Designing a minibinder against an organic solvent tolerance-like domain

The target is the organic solvent tolerance-like N-terminal domain-containing protein from Thermodesulfobacteriota.

Target sequence: MLKKGFLVMAFVFWCSLALAKEPISIKADHMEVLEKENKVIFTGHVVAKKKDFTIFADKLVVFYQLINGKREVKKIEATGKVKIKRGELLAHSEKASYFRDKDILILEGSPVIWQGDNTVKGSRITFYLSEERYVAESDPSERAEAILFTE

Starting binder sequence: SVNYEGLSDEELREVVNEEIESYNEEVEARVFEVDGQILDPSEPTNAYALEIAKQAVELLSEVFGVLAGDR

The predicted pose of the binder on its target:
């Protein structure tokens, strides 16, 4: 009687563990929560990882807002020697900003993106993700171009 | 520290890739570490920061996944 009940509880326990979420790793030298400004700041040797995504930065600032009583990220800023890998894609810049409401990613400070045989460079690269296009701006010695992501 | 001065674009690509791959080879699973200490999730401020940070990392992973051709 008691042994059977114990086994049922053990199985339920195992099932609960099998539902654990995928791992995310974040490291930094310092973290500050500014609740009145709706942001969280990670500073110093920031590294964040999820699966095949990795980002290095000197500083990571996450801006959020309350929507229907839930905290939702609205903007992310990574600054200082930003290095990104996602699968085979690599990127380097001094700043990366993601604006969730417009689905826009901006890379600034000599940004470079490598994917396969493709290299995109500029002084500023703006990705209009929902429109599947980007605009690369450059100083007078480099050409600016607009390329659509078409798939 | 790595000196990026004078690198060609391809040399910079190799340096950036090596730095990330070397780090990824050393990193253990799931770490929320600040100032050398793993964050205590029972602290309300830490639970709050972890929730927001998780969303941010998930969003960035998705964003760069789109750029990488993941659909």
């Amino acid at each position: 009687m008691l042994k059977k009940g114990f086994l049922v509880m053990a199985f339920v326990f195992w099932c609960s563990l099998a539902l654990a979420k995928e791992p995310i790793s974040i490291k930094a030298d310092h973290m500050e929560v500014l609740e009145k400004e709706n942001k969280v700041i990670f500073t110093g040797h920031v590294v964040a990882k999820k699966k095949d995504f990795t980002i290095f930065a000197d500083k990571l600032v996450v801006f959020y807002q309350l929507i229907n009583g839930k905290r939702e990220v609205k903007k992310i800023e990574a600054t200082g020697k930003v290095k990104i890998k996602r699968g085979e894609l690599l990127a380097h810049s001094e700043k990366a900003s993601y604006f969730r409401d417009k689905d826009i990613l901006i890379l600034e400070g000599s940004p470079v993106i490598w994917q396969g045989d493709n290299t995109v460079k500029g002084s500023r690269i703006t990705f209009y993700l929902s429109e599947e296009r980007y605009v690369a701006e450059s100083d007078p010695s480099e050409r600016a171009e607009a390329i659509l992501f078409t798939e | 520290s790595v000196n990026y001065e004078g690198l060609s674009d391809e040399e910079l690509r190799e340096v950036v890739n090596e730095e990330i791959e070397s780090y990824n080879e050393e990193v253990e699973a799931r770490v929320f570490e600040v100032d050398g200490q793993i964050l205590d999730p029972s602290e309300p401020t830490n639970a709050y920061a972890l929730e927001i940070a998780k969303q941010a990392v998930e969003l960035l992973s998705e964003v760069f996944g789109v750029l990488a051709g993941d659909r």

Every structure and every effect on binding described here is predicted by computation, and none is measured.

1. R13L changes the binder's first helix, where Arg13 rests against the target's Trp114 and hydrogen-bonds to the backbone of its Gly116. The edit makes predicted binding no different. Leucine gives up the hydrogen bond but touches target Leu90 as well as Trp114, probably an even trade. Arg13 stays.

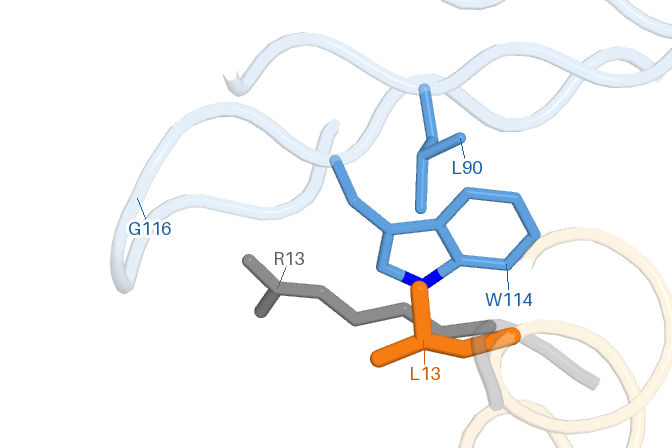
R13L beside target Leu90, Trp114 and Gly116, with the old side chain in gray, the new one in orange and target residues in blue. Each close-up shows one of several predicted models, with close polar atoms joined by dashes; the description keeps to bonds found in a majority of the models.

2. L60Y replaces a leucine in the binder's second helix that lies against target Phe53 and Ile76. Compared with the best design so far, the computed outcome is flat for binding. Tyrosine also reaches target Ile55 and Tyr98 and hydrogen-bonds to the target backbone at Ile76 and Ala96. The pocket seems to have room for a ring without needing one, and Leu60 remains.

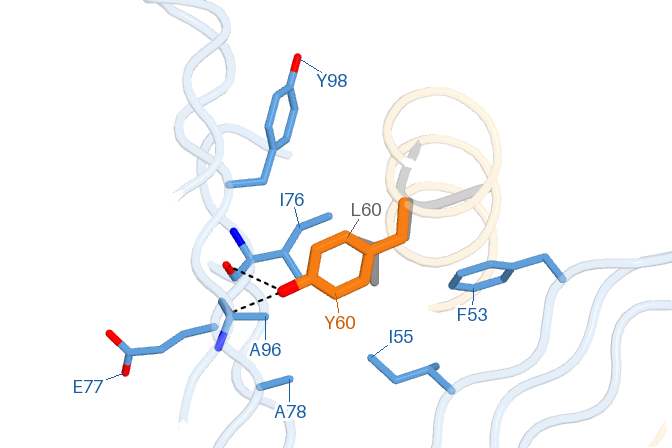
L60Y among target Phe53, Ile55, Ile76, Ala96 and Tyr98.

3. V31Y+F32I alters the binder's strand, where Val31 pairs with the backbone of target Ile26 and Phe32 leans on the same residue. All told, this variant is predicted to bind more strongly, and both edits are carried forward. Tyr31 extends the pairing to target Ile24 and lies across Ser25 and Lys27, while Ile32 meets target Met31 and Phe42. The binder's Ala29 also pairs with Ile24. A longer shared sheet may explain the gain, though neither edit can be credited alone.

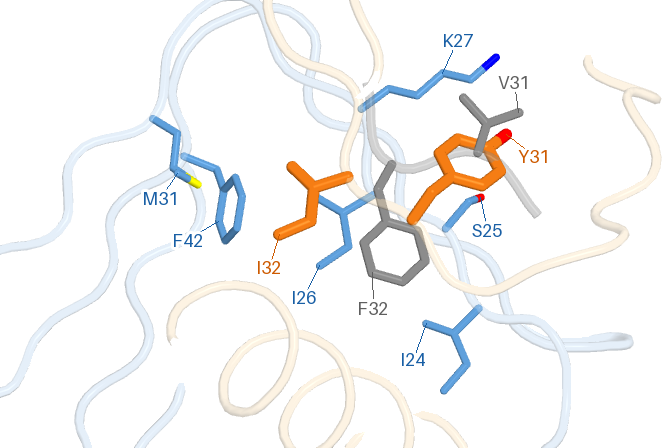
V31Y+F32I, with the old binder laid onto the new pose, beside target Ile24 to Lys27, Met31 and Phe42.

4. E19Y removes a first-helix glutamate that forms a salt bridge with target Lys83. The edit leaves modelled binding about the same. Tyrosine stays against Lys83 and reaches target Phe56, so aromatic contact plausibly offsets the lost charge pair. Glu19 is retained.

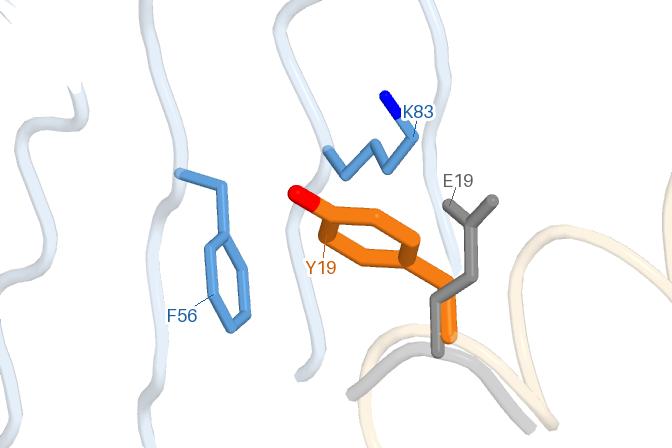
E19Y with target Phe56 and Lys83.

5. E58R reverses a charge on the second helix, where Glu58 touches target Ile24 and Lys50. Against the best design so far, computed binding is level. Arginine keeps only the Lys50 contact. Since either charge is tolerated beside that lysine, charge probably matters little here. Glu58 stays.

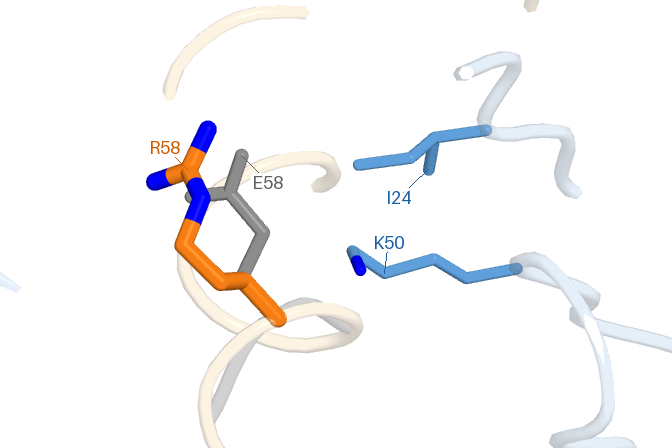
E58R with target Ile24 and Lys50.

6. Y23V shortens a side chain in the loop after the first helix. Tyr23 hydrogen-bonds to the target's Lys27 and covers its Val47, Lys49 and Phe56. Overall, the variant is expected to bind no differently and is set aside. Valine still touches Phe56, and the binder backbone at positions 23 and 25 now hydrogen-bonds to Lys49, which may compensate for the missing ring.

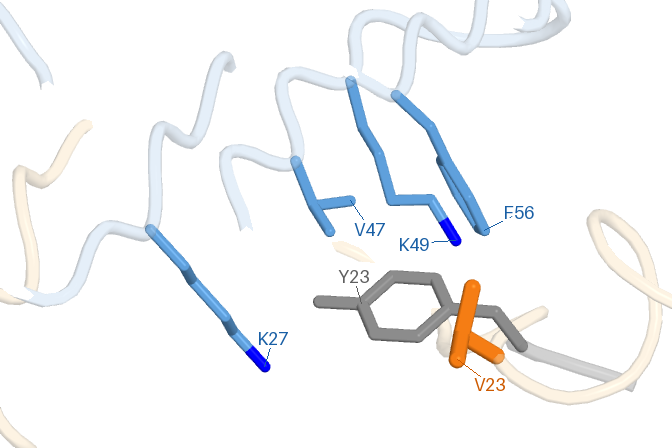
Y23V near target Lys27, Val47, Lys49 and Phe56.

7. S61A takes the hydroxyl from a second-helix serine that touches target Phe53 and hydrogen-bonds to target Arg86 through both side chain and backbone. The edit makes no appreciable difference to predicted binding. Alanine preserves the Phe53 contact and the backbone bond, suggesting that the hydroxyl is dispensable. Ser61 remains.

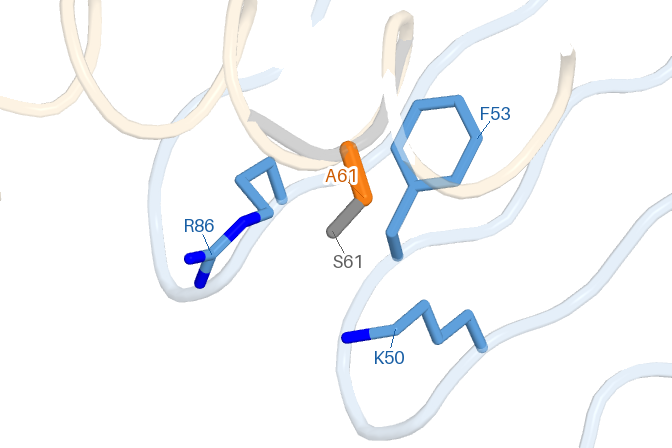
S61A with target Lys50, Phe53 and Arg86.

8. Q55L replaces a second-helix glutamine that hydrogen-bonds to the target backbone at Arg71 and Val73. Relative to the best design so far, the computed result is neutral. Leucine only grazes those residues, and the contacts do not explain why losing the bonds costs so little. Gln55 is kept.

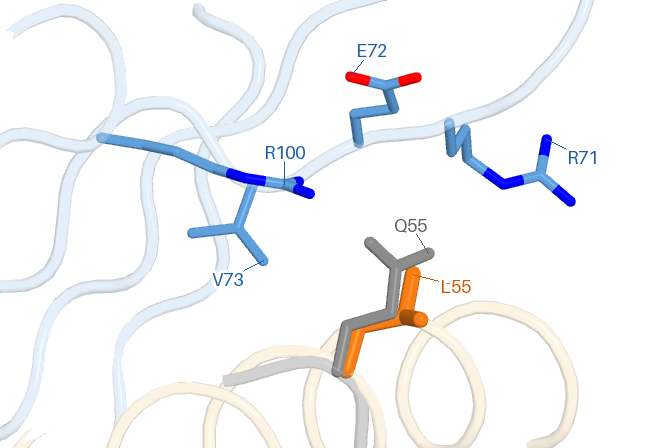
Q55L beside target Arg71, Glu72, Val73 and Arg100.

9. L60F returns to the binder leucine that sits against target Phe53 and Ile76. On balance, the variant is predicted to bind no differently. Like tyrosine, phenylalanine adds contact with target Ile55 and Tyr98. Neither ring helps, so leucine, which stays, probably buries enough of this pocket already.

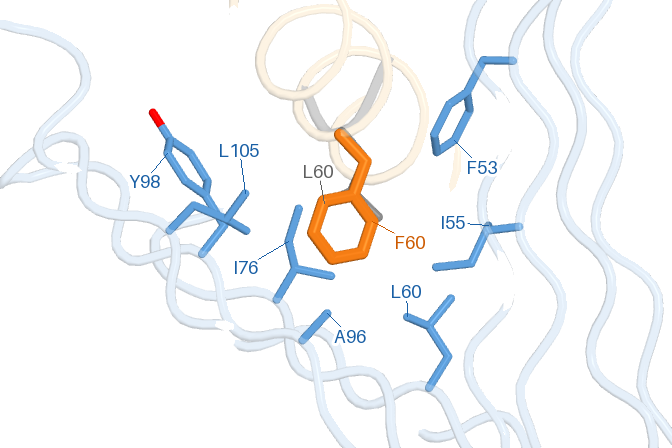
L60F among target Phe53, Ile55, Ile76 and Tyr98.

10. Y48E puts an acid early in the second helix, where Tyr48 contacts target Val33, Tyr64 and Arg71 and hydrogen-bonds to Tyr64. The edit leaves predicted binding essentially unchanged and is dropped. Glutamate also bonds to Tyr64 and forms a salt bridge with Arg71, but it loses Val33 and sits near the like charge of target Glu35. These effects may cancel.

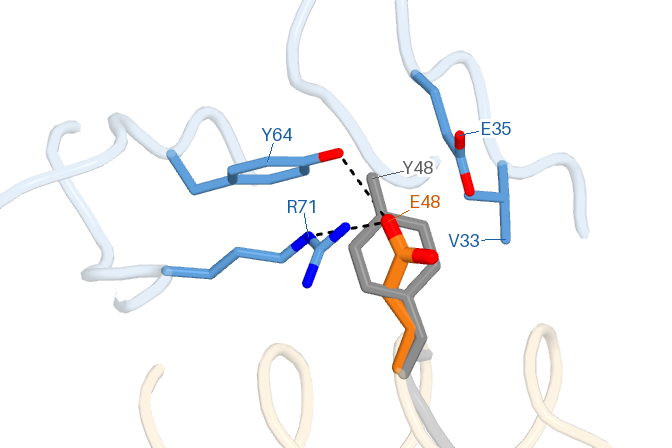
Y48E with target Val33, Glu35, Tyr64 and Arg71.

11. Y23D revisits the loop tyrosine that bonds to target Lys27 and lies over target Val47, Lys49 and Phe56. Compared with the best design so far, the computed outcome is positive for binding, and Asp23 is carried forward. Like valine, aspartate touches Phe56 and makes a backbone hydrogen bond to Lys49, but it also forms a salt bridge with that lysine. Valine brings no gain, so the charge pair is the likely cause.

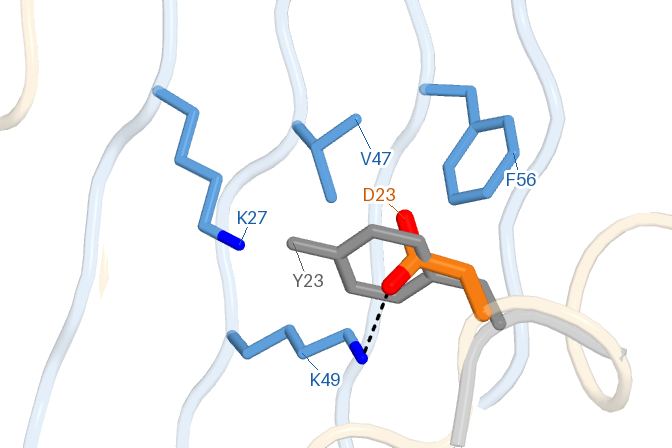
Y23D near target Lys27, Val47, Lys49 and Phe56.

12. Y48L removes the binder ring that now lies against target Val33, Glu35, Tyr64 and Arg71, along with its hydrogen bond to Tyr64. All told, the variant is modelled to bind about equally well. Leucine touches all of these except Val33, which suggests that neither ring nor hydroxyl is essential. Tyr48 stays.

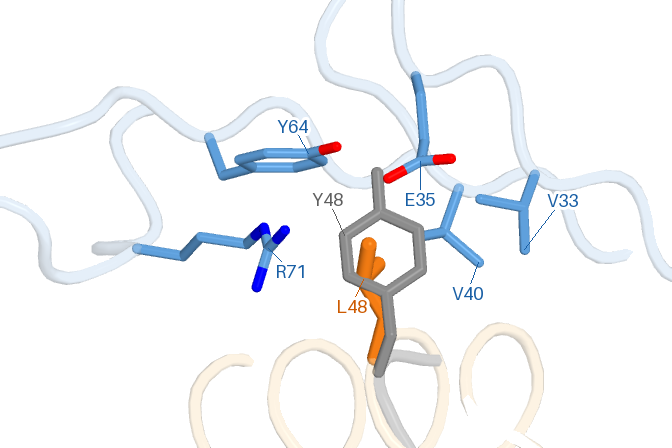
Y48L with target Val33, Glu35, Val40, Tyr64 and Arg71.

13. D70V changes the binder's tail, where Asp70 forms a salt bridge with target Arg86. The edit makes computed binding no different. Valine merely brushes the arginine; a charge pair so close to the chain's end may be too mobile to contribute much. Asp70 remains.

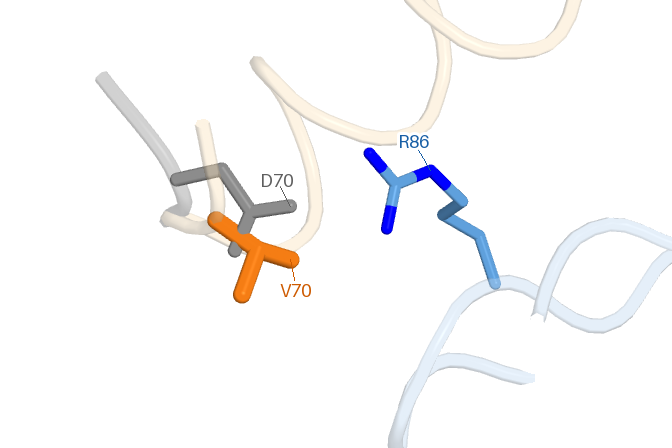
D70V beside target Arg86.

14. K54V replaces a second-helix lysine that rests on target Ile24. Set against the best design so far, predicted binding improves, and Val54 is adopted. Valine touches the same isoleucine, while nearby the binder's Arg30 gains contact with target Ile24 and its Ile32 with target Ile26. Binder Asp23 also settles against target Lys49. A compact, uncharged side chain probably suits this nonpolar spot better and may let the neighbouring strand fit more closely.

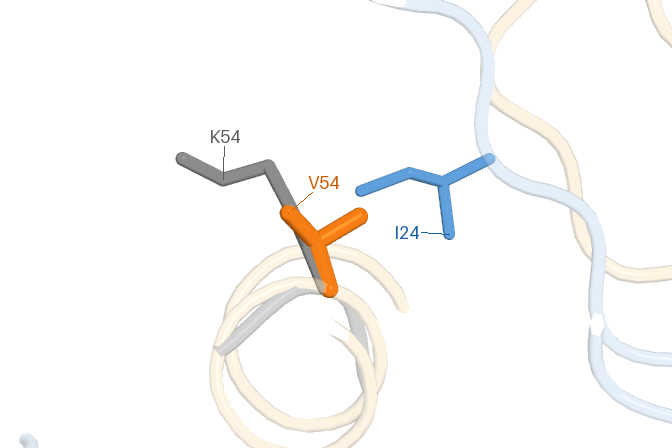
K54V beside target Ile24.

15. D9N neutralizes a first-helix aspartate that forms a salt bridge with target Lys121. Overall, the variant is expected to bind no differently. Asparagine remains against Lys121 and hydrogen-bonds to target Trp114, apparently exchanging one polar interaction for another of similar worth. Asp9 is retained.

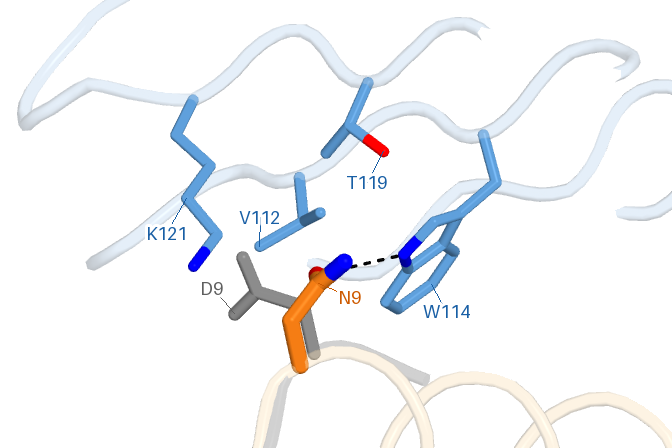
D9N with target Val112, Trp114, Thr119 and Lys121.

16. D23L replaces the loop aspartate that pairs with target Lys49 and touches target Phe56. The edit makes predicted binding weaker, so Asp23 stays. Leucine contacts target Val47 and Phe56 but loses both the salt bridge and the backbone bond to Lys49. The binder's Asn24 picks up a hydrogen bond to that lysine, and its Ile20 leaves Phe56. Nonpolar contact seems a poor substitute for the charge pair.

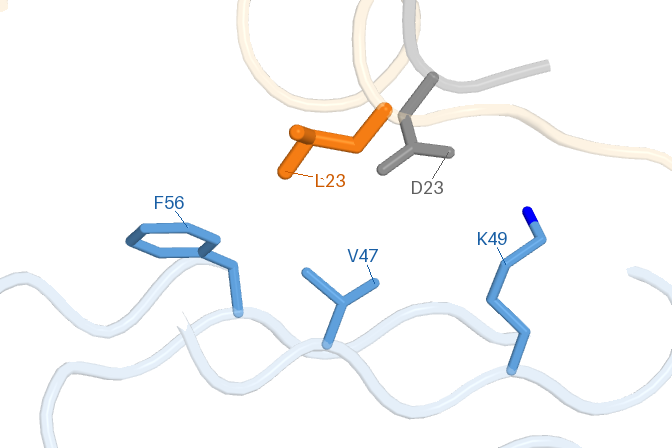
D23L near target Val47, Lys49 and Phe56.

17. E21D shortens a first-helix acid that forms a salt bridge with target Lys85. Next to the best design so far, the computed outcome is flat. Aspartate makes the same bridge, presumably because the flexible lysine accommodates either length. Glu21 is kept.

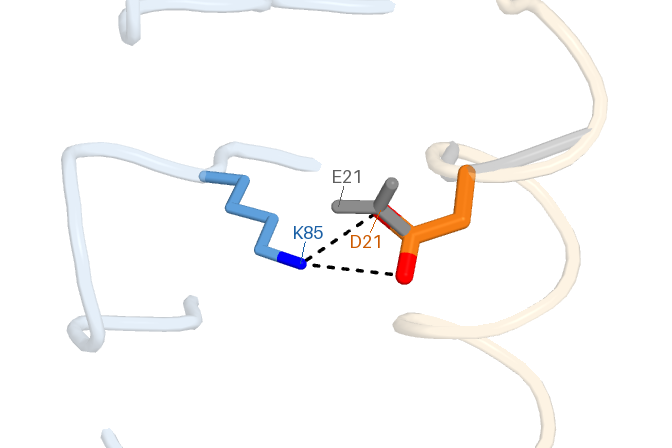
E21D beside target Lys85.

18. R30Q+D35N edits both ends of the binder's strand. Arg30 touches target Lys21, a like charge, along with target Pro23 and Ile24, and bonds to the target backbone at Glu22; Asp35 pairs backbone to backbone with target Ala28. Taken together, the edits give a variant predicted to bind no differently, and neither is kept. Gln30 holds on to Lys21 and Glu22, and Asn35 preserves the pairing. Relief from repulsion may balance the lost contact with Pro23 and Ile24, though the edits are not tested separately.

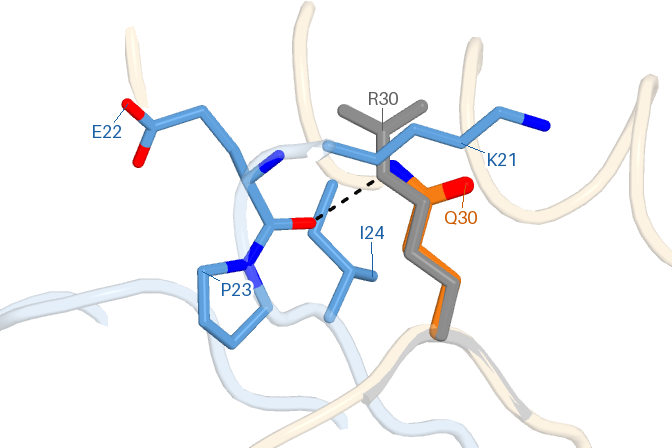
R30Q with target Lys21, Glu22, Pro23 and Ile24.

19. D70L again replaces the tail aspartate that pairs with target Arg86. The edit leaves modelled binding about the same and is not adopted. Leucine finds no lasting contact with the target, which, as with valine, suggests that this position contributes little.

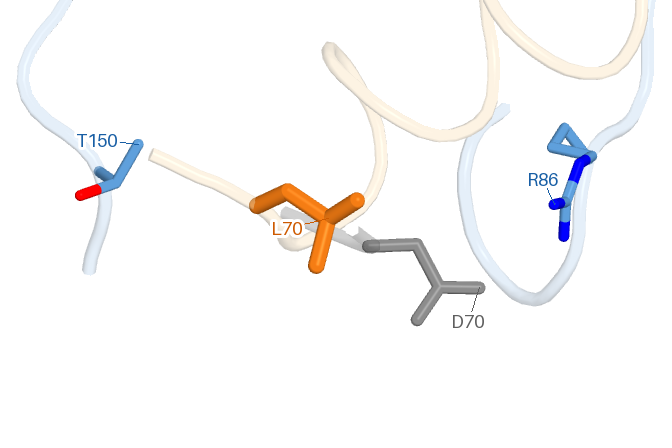
D70L with target Arg86 and Thr150.

The best design overall carries Y23D+V31Y+F32I+K54V. It ranks far above the start in predicted binding, and its interface is modelled with confidence.

Final binder sequence: SVNYEGLSDEELREVVNEEIESDNEEVEARYIEVDGQILDPSEPTNAYALEIAVQAVELLSEVFGVLAGDR

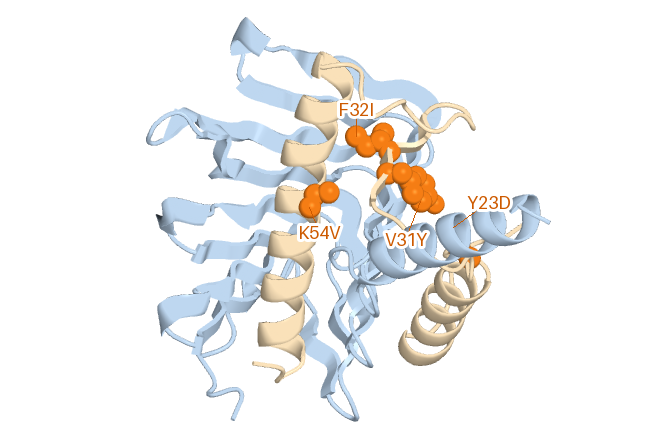
The final complex, with the target in pale blue, the binder in pale orange and side chains that differ from the start as orange spheres.

The predictions favor a binder that pairs a strand with the target's backbone from Ile24 to Ala28 and lays a hydrophobic helix alongside. On the binder's strand, tyrosine at 31 with isoleucine at 32 is the preferred combination. On that helix, a small nonpolar residue at 54 suits target Ile24. Binder Ile52, Val57, Leu59, Leu60, Val63 and Phe64 cover a broad nonpolar surface that includes target Phe53, Val62, Ile76, Tyr98 and Leu105. Of these binder positions only 60 is varied, and leucine suffices there; the importance of the others is inferred from their contacts.

The first helix lies across target Phe56, Lys83, Lys85 and Trp114, placing Leu12, Val16 and Ile20 against the surface and acids near the lysines. The clearest predicted preference for a charge, however, is in the following loop, where aspartate at 23 meets target Lys49. Salt bridges from binder positions 9, 19 and 70 can each be given up with little computed effect.

The predictions argue against a nonpolar residue in place of Asp23 and against lysine at 54. They also give no reason to enlarge position 60 or to make position 70 hydrophobic.